Designing a nanobody against an archaeal KH domain protein

The target is an archaeal K Homology (KH) domain-containing protein, or possibly one domain of it. The site centres on a helix and the loop leading into it, with neighbouring strands at its edges. The binder is a nanobody of 119 residues. All structures and outcomes here come from computation rather than measurement.

Target sequence: MRCLGGLQVEGSKSYVKIPGDRIGALVGPNGTVKAVIERKLSVDLNVNSEDGTVQITLPPMSEDPTVLFRAKEIVTAIGRGFAPEHAFRLLNDEEIVFEVVDLREIVGRSPSDLKRLKGRVIGKEGKTRRIVEELSEANISVYGHTISIIGYPDQAAIAREAVSMLIGGSLHGTVYRFLHKKRRELKKQRLQLWEPTYRS

Starting nanobody: QVQLVESGGGLVQAGGSLRLSCAASGSISSEYIMGWYRQAPGKQRELVAAITSGGRLSYADSVKGRFTISRDNAKNTVYLQMNSLKPGDTAVYYCNLYQWVNERSVQYWGQGTQVTVSS

Numbering is sequential along each chain, not by an antibody scheme. Initially, the binder's CDR1 and CDR3 meet the target helix around Phe69, while CDR2 lies against target Pro65 and the preceding loop. Each variant is made from the working design, the best so far, and compared with it.

Relative to the starting design, E31V is predicted to strongly disfavor complex formation. Binder Glu31, in CDR1, hydrogen-bonds to target Ser14, rests against Phe69 and forms a salt bridge with Lys72. Valine can make neither polar interaction, which may be why no reliable bound arrangement emerges.

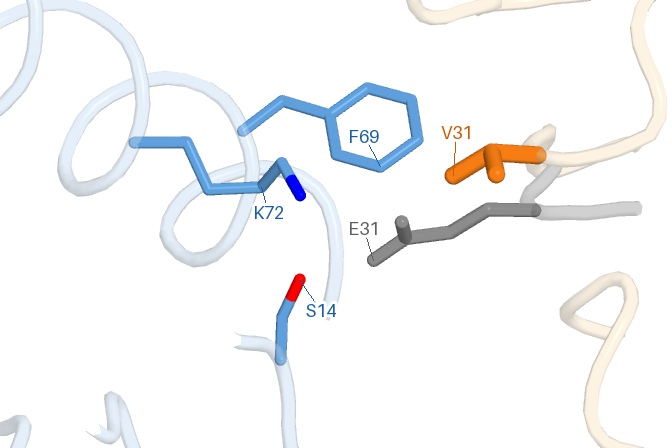
E31V beside target Ser14, Phe69 and Lys72, with the old side chain gray, the new one orange and target residues blue. Dashes in these pictures mark polar contacts in a single prediction; a bond that most other predictions lack is treated as absent in the text.

The modelled grip of the T52F variant loosens. In CDR2, Thr52 touches target Pro65, and phenylalanine reaches Leu58 and Leu68 as well. Although some contacts form elsewhere, binder Ile33 leaves target Thr66 and binder Ser58 leaves target Pro65, suggesting that the bulky ring shifts its neighbours.

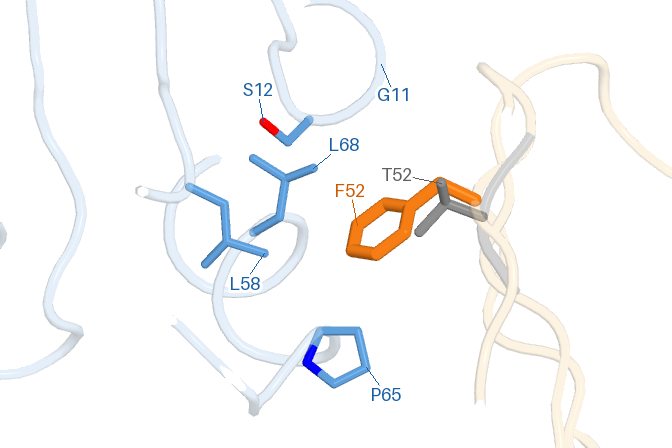
T52F with target Gly11, Ser12, Leu58, Pro65 and Leu68.

For W100K with S105N, both in CDR3, the computed verdict is strongly destabilizing for binding. Binder Trp100 lies across target Phe69, Lys72 and Glu73, while binder Ser105 touches target Phe69 and hydrogen-bonds to Glu73. The variant cannot be placed with confidence. Replacing a broad ring with a positive charge near target Lys72 is a plausible cause, though the changes are not separated.

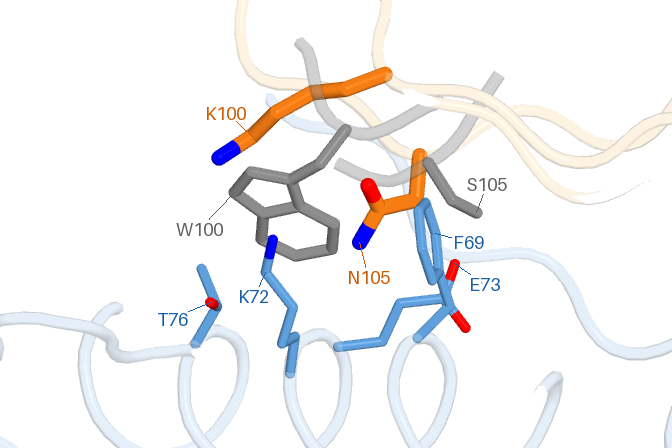
W100K and S105N with target Phe69, Lys72, Glu73 and Thr76.

R104N with S105P is expected to leave complex formation far less favorable. Binder Arg104 only grazes target Phe98 and Val100, whereas binder Ser105 bonds to target Glu73. Proline removes that hydroxyl and constrains the CDR3 backbone, but without a dependable model of the complex, either change could be responsible.

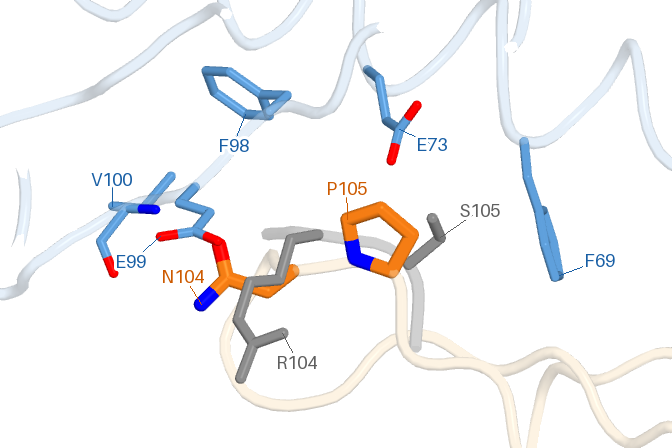
R104N and S105P, overlaid on the earlier design's pose, with target Phe69, Glu73, Phe98, Glu99 and Val100.

With I33Y and T52I, the predicted grip loosens sharply. Ile33 in CDR1 fits against target Pro65, Thr66 and Phe69, and binder Thr52 shares that proline. Both replacements are larger and may crowd this spot, although the variant's position is too uncertain to show it.

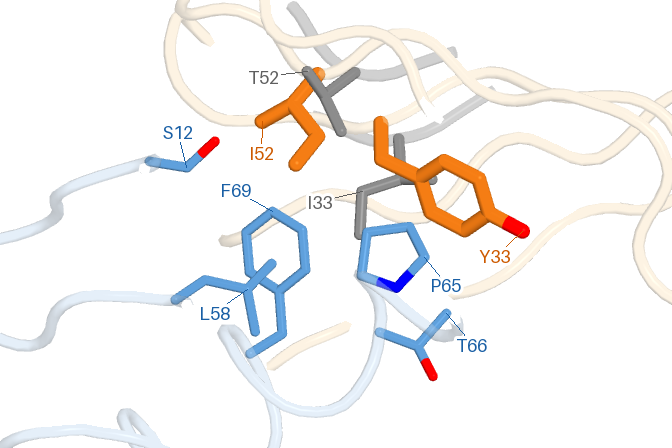
I33Y and T52I with target Ser12, Leu58, Pro65, Thr66 and Phe69.

The pair I33M and Y98E is computed to be highly destabilizing for binding. Binder Ile33 and Tyr98, the latter in CDR3, both lean on target Thr66 and Phe69. No convincing complex results. A flexible methionine may fit less snugly, and glutamate would bring a charge against an aromatic surface.

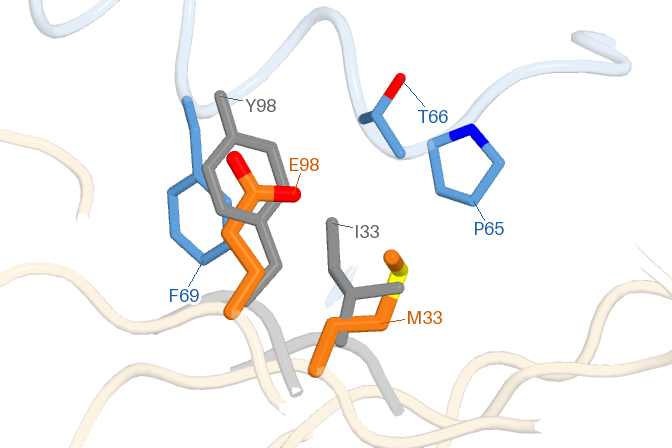
I33M and Y98E with target Pro65, Thr66 and Phe69.

Against the working design, still the starting sequence, E31A is predicted to disfavor complex formation heavily. Alanine cannot keep the glutamate's bonds to target Ser14 and Lys72, and no trustworthy placement is found. Since alanine and valine fare alike, the missing carboxylate is a likelier explanation than valine's branched shape.

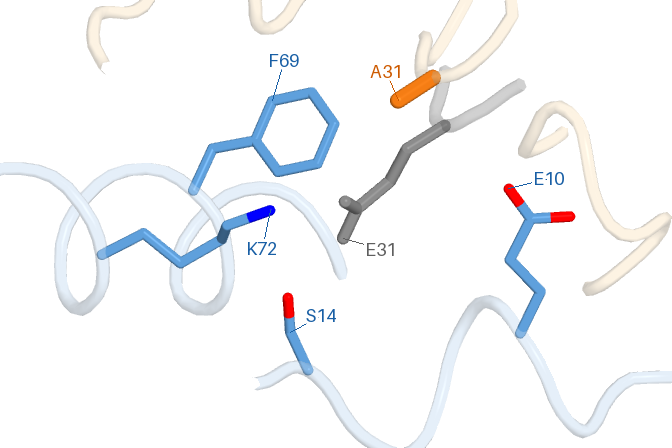
E31A with target Glu10, Ser14, Phe69 and Lys72.

The modelled hold of the variant carrying Y98M and W100T is much weaker. Together these changes strip CDR3 of the rings covering target Thr66, Phe69, Lys72 and Glu73, and the binding geometry becomes uncertain. Lost packing is a reasonable inference, with the share of each change unknown.

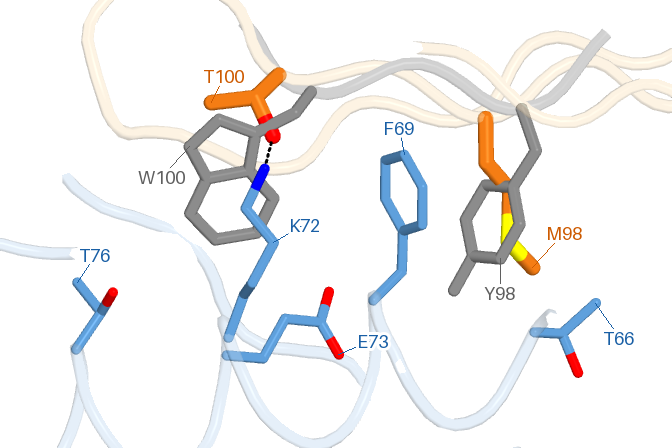
Y98M and W100T with target Thr66, Phe69, Lys72, Glu73 and Thr76.

For R56Y, in CDR2, the computed verdict is stabilizing for binding. Binder Arg56 lies against target Ser12, Leu58 and Pro60 and hydrogen-bonds to the backbone of Leu58, Pro59, Pro60 and Ser62. Tyrosine keeps the bonds to target Pro59 and Ser62 while fitting among Gln8, Gly11, Ser12, Leu58, Ser62 and Pro65. Binder Ser58 also gains bonds to the target backbone at Ser62 and Glu63, though binder Lys64 loses its salt bridge to target Glu63. The rigid ring probably fills the space between the target loops better. R56Y enters the working design.

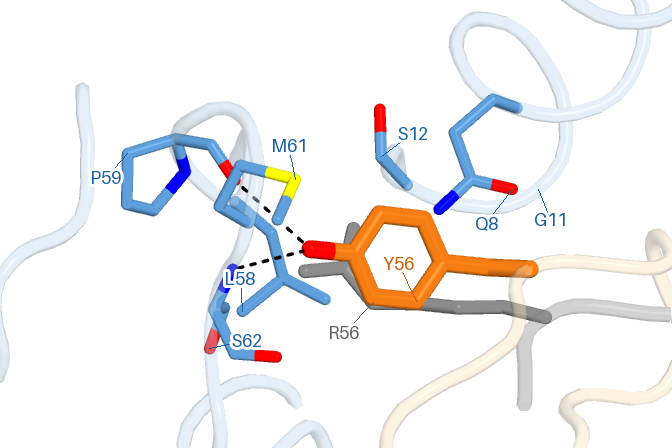
R56Y with target Gln8, Gly11, Ser12, Leu58, Pro59, Met61 and Ser62.

Relative to this new working design, E31D with Y32R is predicted to strongly disfavor complex formation. The shorter aspartate retains target Phe69 and the Lys72 salt bridge but loses the Ser14 hydrogen bond. Binder residue 32 only brushes target Phe69 before and after. The acid's reach may matter, but so may the added positive charge in CDR1.

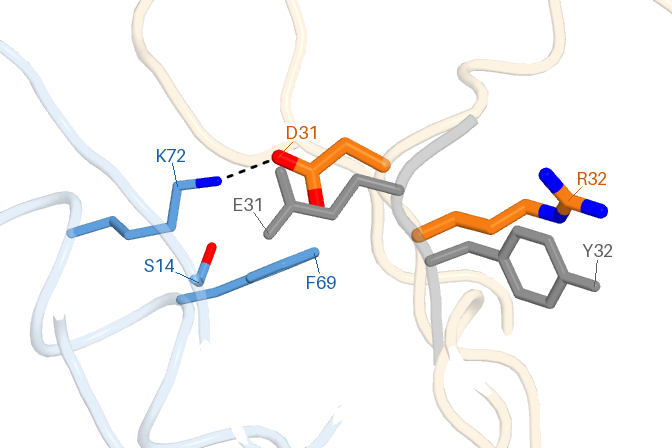
E31D and Y32R with target Ser14, Phe69 and Lys72.

With L57F and Y98F, the expected grip neither tightens nor loosens appreciably. Phe57 in CDR2 keeps a backbone hydrogen bond to target Gln8 and adds packing against Cys3, Gly6 and Gln8, while binder Ser58 loses its contacts with target Ser62 and Pro65. Binder Phe98 still covers target Thr66 and Phe69, suggesting that the tyrosine hydroxyl is dispensable. Neither change is kept.

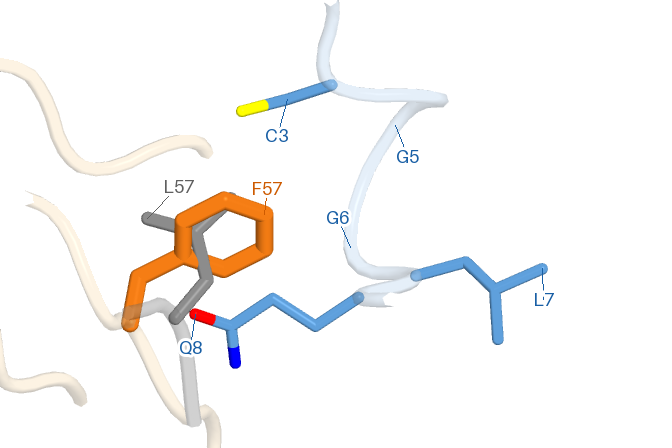
L57F with target Cys3, Gly5, Gly6, Leu7 and Gln8.

T52R combined with Y56G is modelled as severely destabilizing for binding. Binder Thr52, which now bonds to the backbone of target Gly11, gives way to an arginine that bonds to target Ser12 and touches Pro65. Glycine preserves none of the tyrosine's contacts. Binder Ala50 also leaves target Pro65, and binder Ser58 loses its bonds to the target backbone, so much of CDR2 appears unseated.

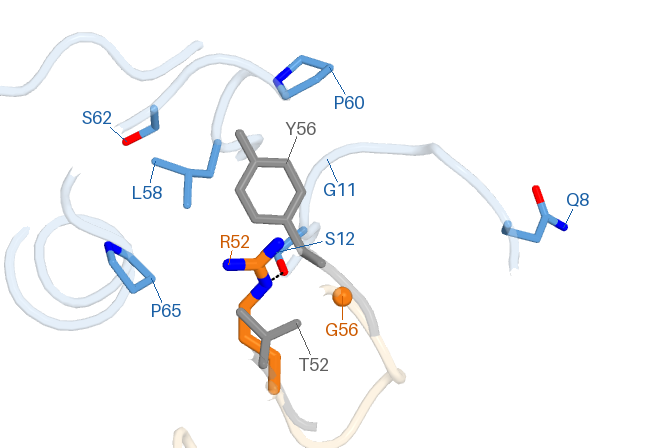
T52R and Y56G with target Gln8, Gly11, Ser12, Leu58, Pro60, Ser62 and Pro65.

E31G with S105R is predicted to make complex formation much less favorable. Glycine removes the side chain that engages target Ser14 and Lys72, and arginine replaces a small serine tucked against target Phe69 and Glu73. The new contacts cannot be read reliably. Earlier single changes suggest that losing binder Glu31 could suffice, leaving the arginine's effect unknown.

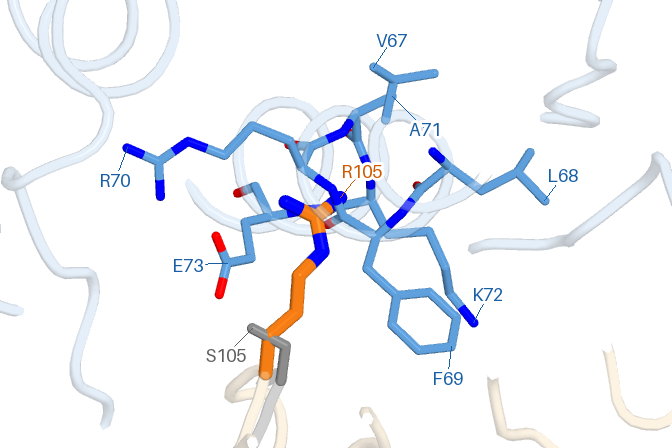
S105R, overlaid on the earlier design's pose, with target residues Val67 through Glu73.

The computed grip of the Y56V and Y59F variant slackens greatly. Valine touches target Gly11, Ser12 and Pro60 but lacks the tyrosine's bonds to the target backbone and its reach to Leu58 and Pro65. Binder residue 59 loses a faint contact with target Glu63, binder Ser58 loses its bond there, and binder Ala50 leaves target Pro65. Valine may be too short, although it is not tested alone.

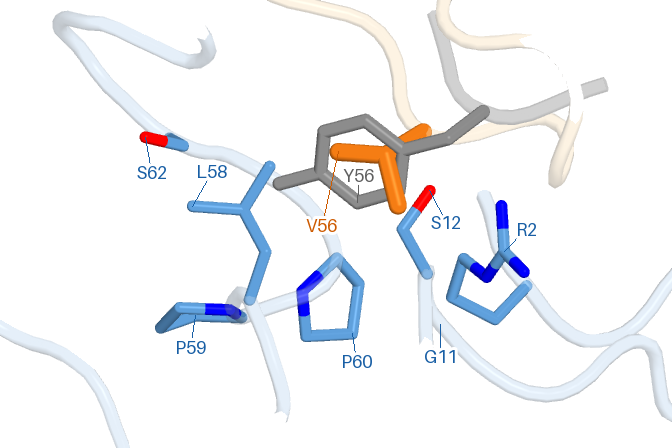
Y56V with target Arg2, Gly11, Ser12, Leu58, Pro59, Pro60 and Ser62.

For Y32L with E103F, the predicted verdict is roughly neutral for binding. Binder residue 32 still just skims target Phe69. In CDR3, Phe103 trades the glutamate's salt bridge with target Arg80 for packing against target Thr76, Arg80, Val100 and Thr146. The exchange may be about even, and the working design stays unchanged.

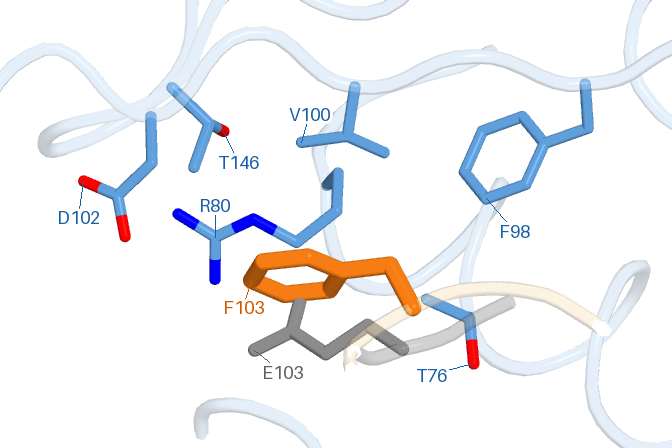
E103F with target Thr76, Arg80, Phe98, Val100, Asp102 and Thr146.

Relative to the working design, T52V with R104M is predicted to favor complex formation. Valine, similar in size to threonine, swaps the bond to target Gly11 for nonpolar contact with Pro65. Where binder Arg104 hardly meets target Glu73 and Phe98, methionine settles against Glu99 and Val100 on a target strand. Binder Ser105 gives up touching target Phe69 and its own backbone's bond to Glu73. Better hydrophobic packing at either changed position could explain the gain, and both changes are carried forward.

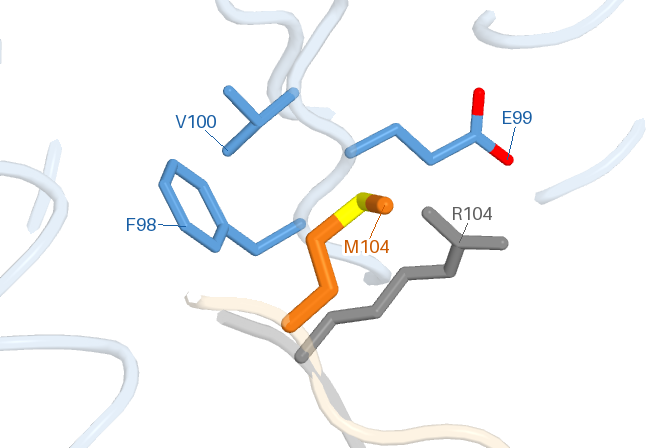
R104M with target Phe98, Glu99 and Val100.

With Y98L and Q107R, the modelled grip tightens. Leucine meets target Thr66 and Phe69 as tyrosine does, so an aromatic ring seems unnecessary here. Further along CDR3, Gln107 has no lasting contact and arginine only grazes target Thr66. These contacts do not explain the improvement. Both changes join the working design.

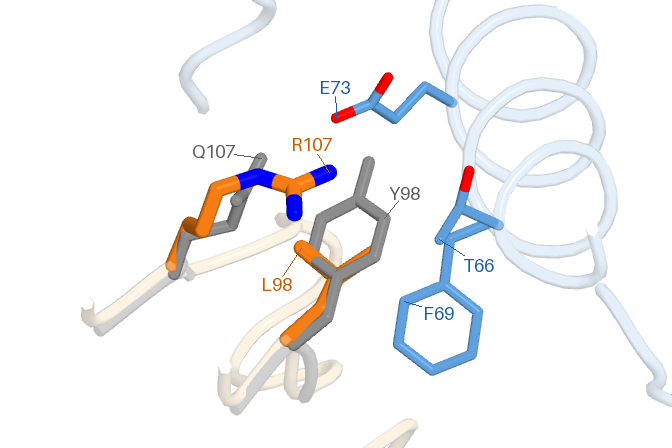
Y98L and Q107R with target Thr66, Phe69 and Glu73.

Y56L with N102S is computed to be about neutral for binding. Leucine gives up the tyrosine's bonds to the target backbone, now at Pro59, Met61 and Ser62, yet nestles against target Gln8, Ser12, Leu58 and Pro60. In CDR3, Ser102 loses only the asparagine's glancing contacts with target Val100 and Glu105. Filling the space at binder position 56 may therefore matter more than hydrogen bonding. Neither change is adopted.

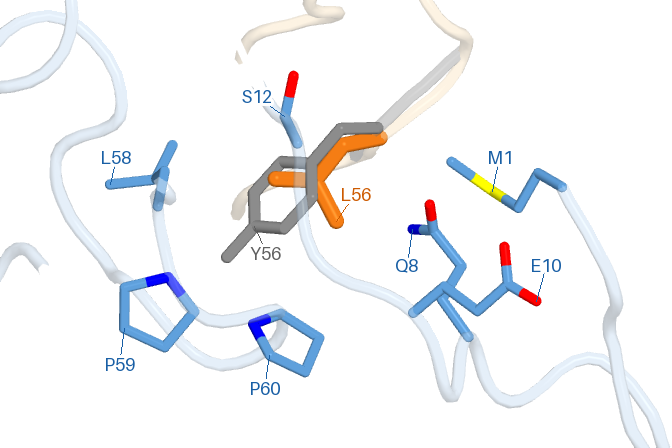
Y56L with target Met1, Gln8, Glu10, Ser12, Leu58, Pro59 and Pro60.

The best design overall carries T52V, R56Y, Y98L, R104M and Q107R. It is predicted to bind far better than the starting nanobody, and its interface is modelled with confidence.

Final nanobody: QVQLVESGGGLVQAGGSLRLSCAASGSISSEYIMGWYRQAPGKQRELVAAIVSGGYLSYADSVKGRFTISRDNAKNTVYLQMNSLKPGDTAVYYCNLLQWVNEMSVRYWGQGTQVTVSS

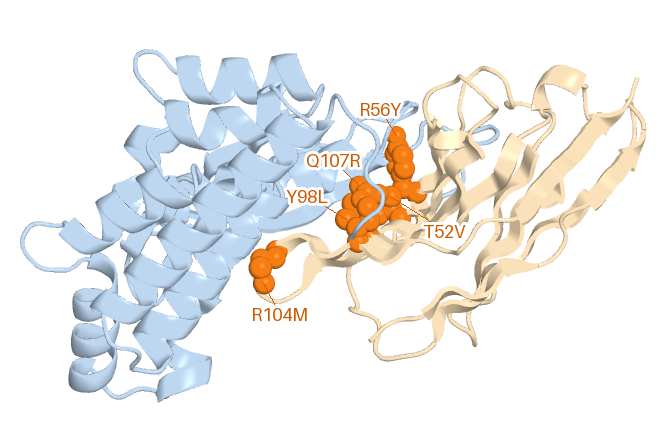
The whole final complex, with the target pale blue, the binder pale orange and side chains that differ from the start as orange spheres.

The predictions favor a binder that covers target Pro65, Thr66 and Phe69 with nonpolar side chains, here Ile33, Ala50, Val52, Leu98 and Trp100, and places polar partners around them. The clearest requirement is glutamate at binder position 31, reaching both target Ser14 and Lys72. Binder Ser105 supplies a small hydrogen-bonding partner for target Glu73. In CDR2, the predictions favor a compact residue at position 52 and a large uncharged one at 56, either tyrosine or apparently leucine, with binder Ser58 bonding to the target loop's backbone. Binder Met104 adds packing on the edge strand, though its benefit is seen only alongside Val52. Binder positions 32, 57, 102 and 103 appear to allow some variation.

The predictions argue against small nonpolar residues at binder position 31 and a bulky ring at 52. With less certainty, because the evidence comes from paired changes, they also discourage shortening binder Glu31 to aspartate, shrinking position 56 to valine or glycine, putting an acid at 98, and replacing Ile33, Trp100 or Ser105.